User: How can a nanobody grip a site where acidic side chains and exposed loop backbone lie beside hydrophobic and aromatic groups? The target is the isomerase HisA1 from Ruegeria sp.

Target: MMIYPTMELLDGRCVTLDKGNLDAPMIWHVDPVETAKGFAEAGAEWMHLTDFNALQGDSSNQDLVEELIRTAGLPIQLGGGIRSREQAEFWIEKGVGRVVIGTMAAYDPAAVAELAKYYPDQVVLAVDVWQGQVMTEGWRKSGAWTPEAFVKAFGNAPFAGILVTDIDSDMSDLDAQLGLISGLAEQAHSPVIASGVVRSKDDISRLKYLPNISGALVGRALFNKTITLEEAMETAQPNPEPVAEFL

Starting nanobody: EVQLVESGGGLVQPGGSLTLSCAASGFTVSSNYLAWYRQAPGKKRELVAGITKNGSTVYRDSVRGRFTISRDNAKNSVYLQMNSLRAEDTAVYYCVTYTKEGEFWFDYWGQGTLVTVSS

Here is the predicted structure of the unmutated complex.
Amino acid sequence: MMIYPTMELLDGRCVTLDKGNLDAPMIWHVDPVETAKGFAEAGAEWMHLTDFNALQGDSSNQDLVEELIRTAGLPIQLGGGIRSREQAEFWIEKGVGRVVIGTMAAYDPAAVAELAKYYPDQVVLAVDVWQGQVMTEGWRKSGAWTPEAFVKAFGNAPFAGILVTDIDSDMSDLDAQLGLISGLAEQAHSPVIASGVVRSKDDISRLKYLPNISGALVGRALFNKTITLEEAMETAQPNPEPVAEFL
Amino acid sequence: EVQLVESGGGLVQPGGSLTLSCAASGFTVSSNYLAWYRQAPGKKRELVAGITKNGSTVYRDSVRGRFTISRDNAKNSVYLQMNSLRAEDTAVYYCVTYTKEGEFWFDYWGQGTLVTVSS
Repeated sequence: MMIYPTMELLDGRCVTLDKGNLDAPMIWHVDPVETAKGFAEAGAEWMHLTDFNALQGDSSNQDLVEELIRTAGLPIQLGGGIRSREQAEFWIEKGVGRVVIGTMAAYDPAAVAELAKYYPDQVVLAVDVWQGQVMTEGWRKSGAWTPEAFVKAFGNAPFAGILVTDIDSDMSDLDAQLGLISGLAEQAHSPVIASGVVRSKDDISRLKYLPNISGALVGRALFNKTITLEEAMETAQPNPEPVAEFL
Repeated sequence: EVQLVESGGGLVQPGGSLTLSCAASGFTVSSNYLAWYRQAPGKKRELVAGITKNGSTVYRDSVRGRFTISRDNAKNSVYLQMNSLRAEDTAVYYCVTYTKEGEFWFDYWGQGTLVTVSS
């Protein structure tokens, strides 16, 4: 299972939002560029980056995100404010590894399915869930979709991944969160990436045994130092089978 | 105690230039994120420019290419060079930082300096 060290930006700062609340971010007093380079130095194969300014239609972080793409030393999975094919193509041309698309997918599923076919392995579907509903517009607007109906609307579209975020994670126990993610993974035709569920090594251990879960985002737990990135990646490795080569 | 004191605001014609200064005390500008925010009458405060601990910068789209944030570690000060000023740049400009006191993080805002751009 792959670990995606996760960075979230607001006004050029690394932040964590409590239930998507942009008015009271937890601010991590670390440098974004130094932090991303640290992810690469620790041996992470990917990082996830969310631009919360862009989610609000504000391009203030654009130069910083471009700097991260050039200098972090690992491929970036970028989400936030990608609402058209032209915006997706802008970031792909800047060298982002994958674009993460949620709001556009909720409003025009056919266009996003076509985008995924046109850019194989470069489009991730975002499924942001609050109280059984898919959220859009930076987690501020409930859409017309249940999570199950939303994933089903894309059929066999070849997403690089389906990123499932439980926005309500602080109110749910882990079993309820894993139930949601596992249920979506059963019907999905692309690998599922879990978000908002990793608080400790134990959460990683539970996720790695779920079928069709290809990865997990780890953000808050890295910044509050509950787990190191090295520990997260080590825990995510498959358990070795008994060695048949002794025969 | 943390203090931020802005200066350099005033009346300027469209196309003109101003340099805003923010003198900081009680913390080191090289060790902190600092930003300029502005507030026009009847509008919410909005980011204008920010500078990270490592020196990376962020800019609002409407000011990118016209404004430059910088810092002087020797003077413990942050600057906003504003060029090609427009009427929509009229606002009170605030210097802001975030510091830790005990176990909690606090934002600190200066008093603001008024910039008026008019003919």

Advisor: It must cover the nonpolar surface while replacing the hydrogen bonds that buried polar groups lose with water. All structures and outcomes here are computed, not measured. Numbering runs sequentially along each chain, without an antibody scheme. Each variant is compared with the template, the best design so far.

User: Would Y33R leave binding unaffected?

Advisor: No, predicted binding drops sharply. In CDR1, Y33 hydrogen-bonds to the backbone of target D11 and rests against target G12 and R13. Arginine yields no reliable pose, perhaps because it replaces a fitted ring with a positive charge near R13.

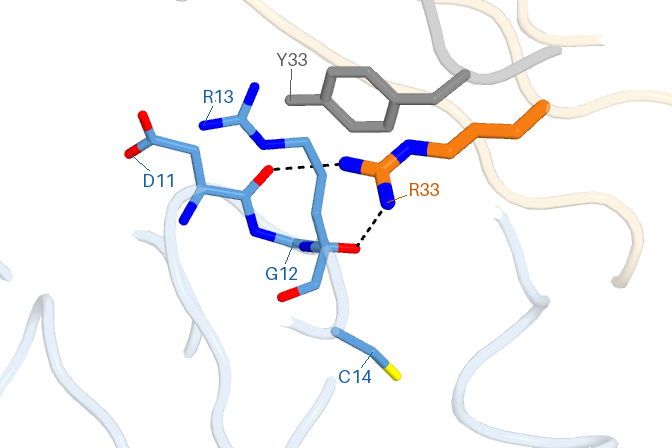
Y33R beside target D11, G12 and R13, with the old side chain gray, the new orange and target residues blue. In every panel, a dashed line is a polar contact in that particular model; the text follows the consensus of the predictions, so the two can differ.

User: Does N54R make the binder less sticky?

Advisor: No, it is predicted to be about equally sticky. This CDR2 residue keeps its backbone hydrogen bond to target D31. Arginine adds a salt bridge to target E67 but approaches positive target K37, so the effects may cancel.

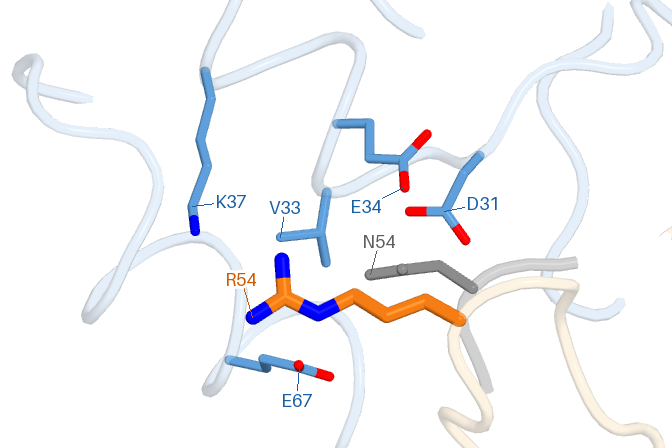
N54R near target D31, K37 and E67.

User: What happens if I introduce Y98M and W105N?

Advisor: Predicted binding stays put. In CDR3, position 98 loses its hydrogen bond to target R13 but lies along target I27, W28 and H29. Position 105 trades contact with H29 for I27 and W28, bonding to the I27 backbone. The starting design remains the template.

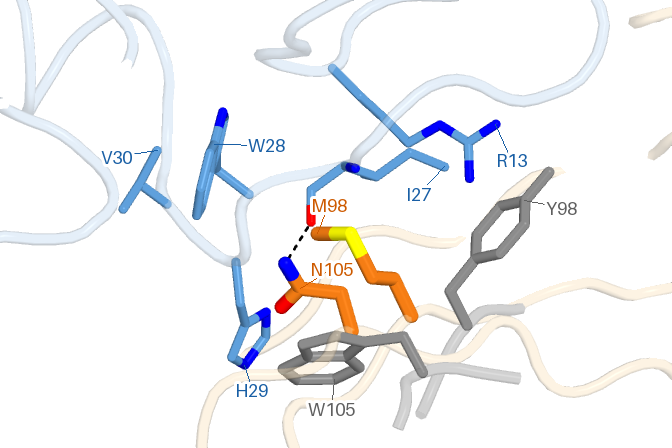
Y98M and W105N beside target R13, I27, W28 and H29.

User: Is binding unchanged by F104Q with W105Y?

Advisor: No, predicted binding rises slightly. Where W105 touches only target H29, tyrosine spans target M26 through H29, while neither residue at 104 makes steady contact. The broader packing may help, though the substitutions are not separated. Both enter the template.

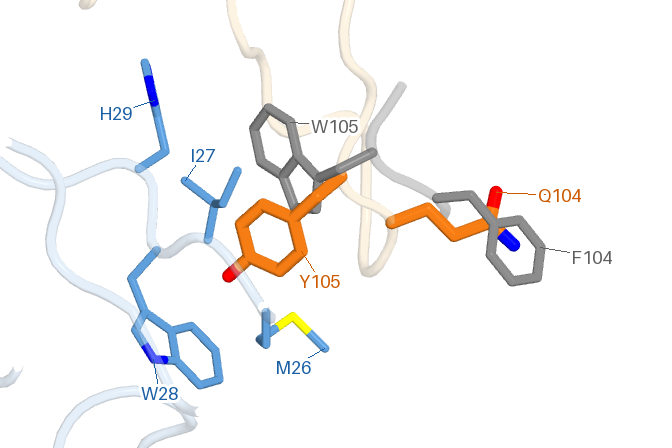
F104Q and W105Y with target M26 through H29.

User: Does S56N loosen the grip?

Advisor: No, the modelled grip is similar. CDR2 exchanges a hydrogen bond to target E67 for contact with target L64, amid gains and losses elsewhere. The template keeps serine.

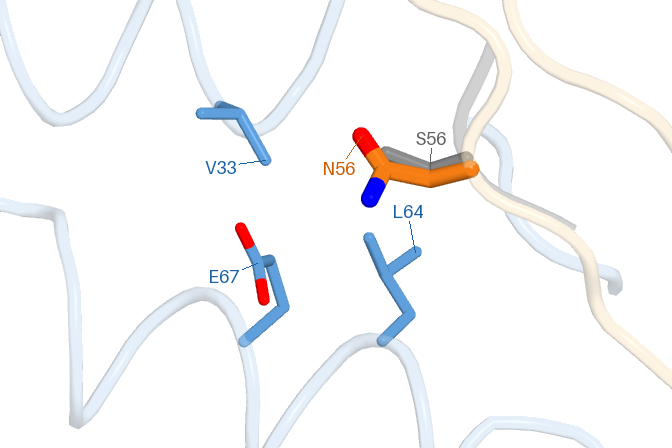
S56N near target V33, L64 and E67.

User: Suppose I introduce E103W and Q104F. What happens?

Advisor: Predicted binding falls steeply, with no dependable pose. Neither CDR3 residue touches the target steadily in the template, so the contacts do not explain this.

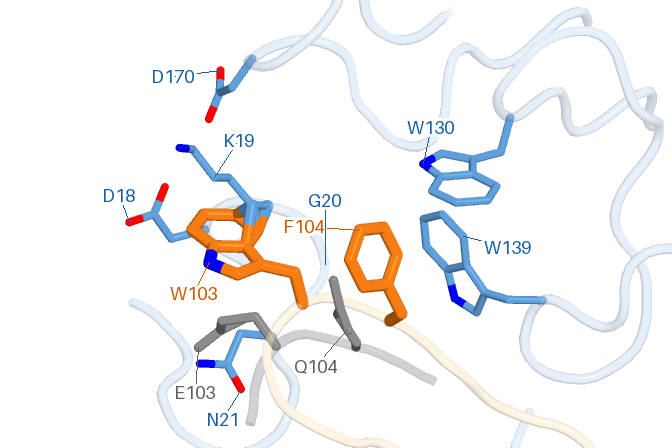
E103W and Q104F near target K19, W130 and W139, with the old binder overlaid on the new pose.

User: Would Y33F with Q104F leave binding as it is?

Advisor: No, computed binding drops greatly, and the pose is again uncertain. Phenylalanine at 33 lacks the hydroxyl for bonding to the target D11 backbone, a plausible cause. However, this variant shares Q104F with the previous one, so Y33F cannot take sole blame.

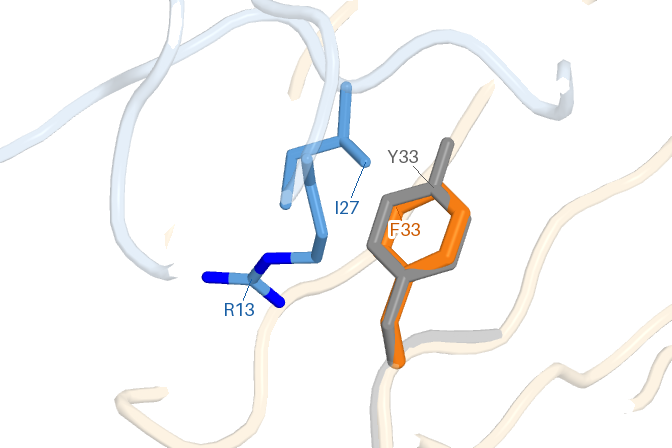
Y33F near target R13 and I27, with the old binder overlaid on the new pose.

User: Is the K100Q variant less sticky?

Advisor: No, it is predicted to be far stickier. The CDR3 lysine only leans on target H29, whereas glutamine also contacts target M26 and W28 and hydrogen-bonds to the H29 backbone. A neutral amide is probably cheaper to bury here than a charge. Q100 joins the template.

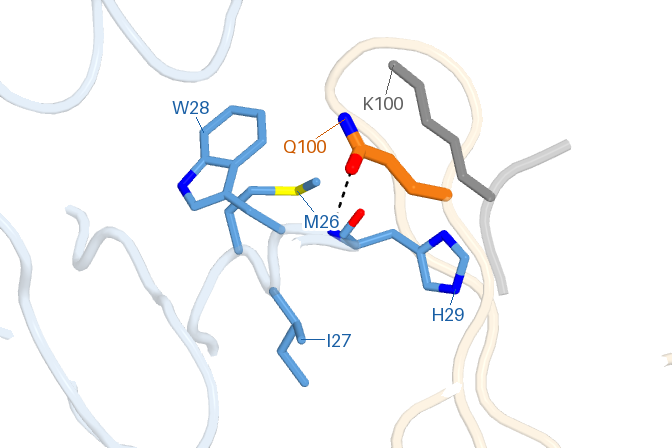
K100Q beside target M26, W28 and H29.

User: What does T52N do to binding?

Advisor: Predicted binding decreases greatly. In CDR2, threonine hydrogen-bonds to target D31 and touches target P32. Asparagine bonds to the target G12 backbone instead, and binder K53 also loses D31. Despite new bonds nearby, the small branched side chain seems to seat this loop better.

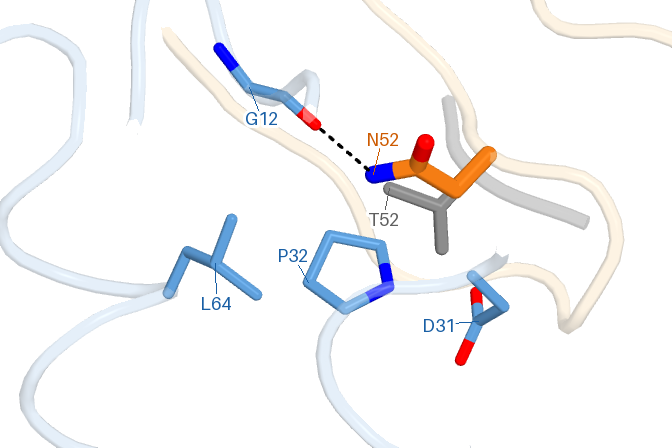
T52N among target G12, D31 and P32.

User: Is it true that N54H with Q104L leaves binding unaffected?

Advisor: Yes, essentially, in the prediction. Histidine keeps the backbone bond to target D31 and adds contact with target V33. Leucine, like glutamine, merely grazes target M26.

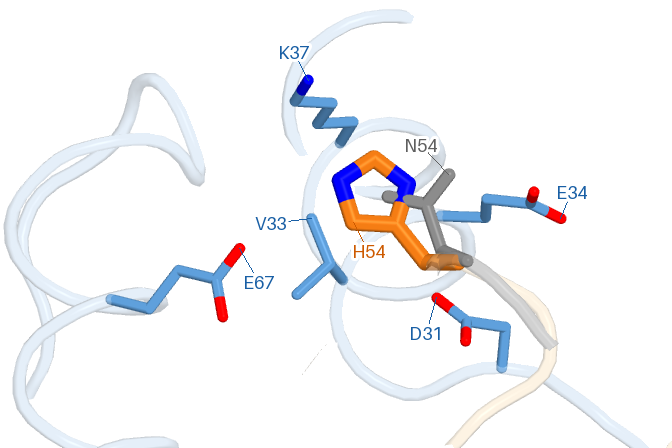
N54H near target D31, V33 and K37.

User: Does N54H with Q104I weaken the hold?

Advisor: No, the expected hold is about the same. Histidine again meets target D31 and V33, and isoleucine scarcely reaches target M26, so its hydrophobicity probably goes unused. Neither pair is carried forward.

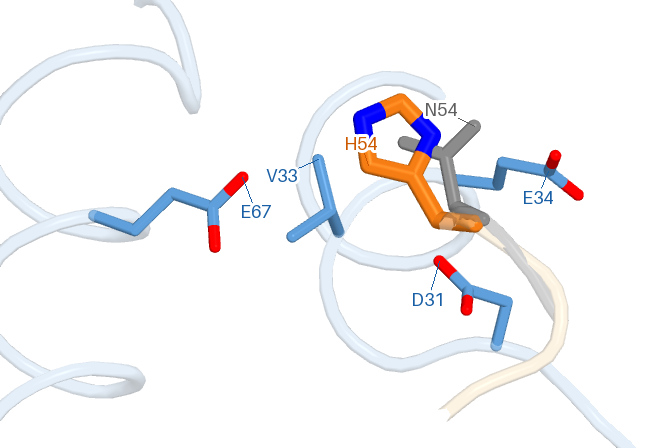
N54H near target D31, V33 and E34.

User: What if I introduce K53Q and N54G?

Advisor: Predicted binding increases. Position 53 gives up a salt bridge to target E34 and a backbone bond to target D31, but bonds to the target V30 backbone. Glycine keeps position 54's backbone bond to D31 and may let the turn relax. Binder E103 also gains a salt bridge to target R220. Neither substitution is isolated, and both enter the template.

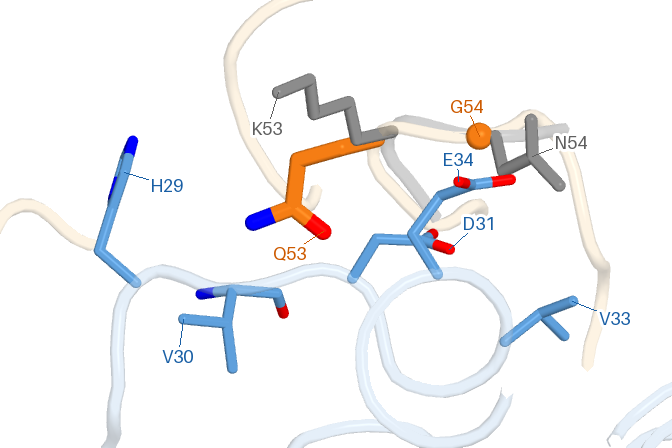
K53Q and N54G beside target V30, D31 and E34.

User: Would E103Q leave binding unaffected?

Advisor: Yes, predicted binding hardly moves. Glutamate pairs with target R220, touches target W28 and hydrogen-bonds to target N224. Glutamine holds only N224, bonding to its backbone, which suggests the salt bridge is dispensable. The template keeps E103.

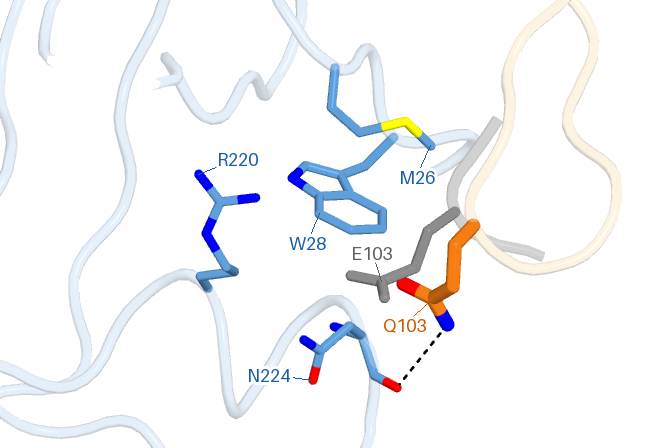
E103Q near target W28, R220 and N224.

User: With G102W and E103T, is the binder less sticky?

Advisor: Yes, it is predicted to be less sticky. Position 102 only brushes the target, even as tryptophan. Threonine touches target W28 and N224 but loses the salt bridge and hydrogen bond. Since E103Q tolerates losing the charge, the missing hydrogen bond or lost glycine flexibility is a likelier cause.

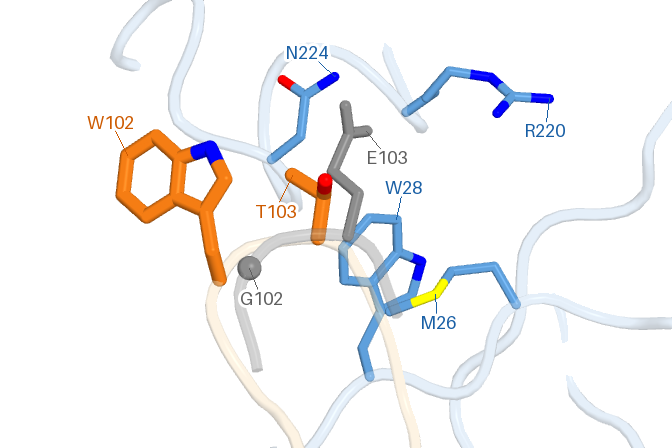
G102W and E103T near target W28, R220 and N224.

User: Which design comes out best?

Advisor: The template carrying K53Q, N54G, K100Q, F104Q and W105Y. It is predicted to bind far better than the start, with a confidently modelled interface.

Its sequence: EVQLVESGGGLVQPGGSLTLSCAASGFTVSSNYLAWYRQAPGKKRELVAGITQGGSTVYRDSVRGRFTISRDNAKNSVYLQMNSLRAEDTAVYYCVTYTQEGEQYFDYWGQGTLVTVSS

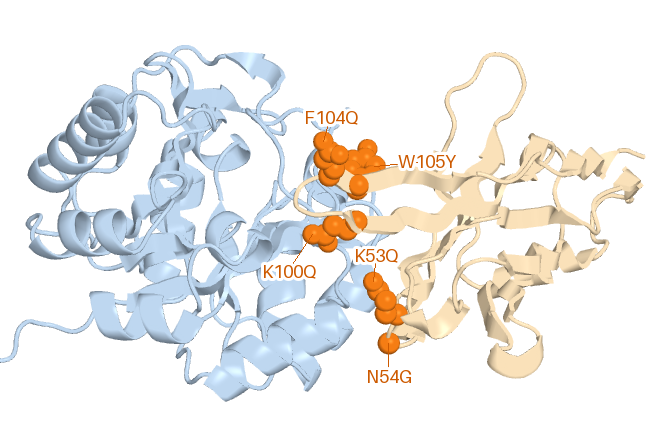
The whole final complex, with the target pale blue, the binder pale orange and the changed side chains as orange spheres.

User: What does this target want from a binder?

Advisor: The predictions favor neutral side chains that pack closely while hydrogen-bonding to loop backbone: binder Y33 at target D11, Q100 at target H29 and, in combination with G54, Q53 at target V30. They also favor compact T52 against target D31 and, more tentatively, Y105 against target M26 and I27. A long polar residue at binder 103 suits target N224, while binder positions 54 and 56 tolerate change.

In the binder, they argue against arginine at 33, asparagine at 52 and lysine at 100. They also disfavor G102W with E103T, and Q104F with either Y33F or E103W. Extra salt bridges or hydrophobic bulk at the rim bring no dependable predicted gain.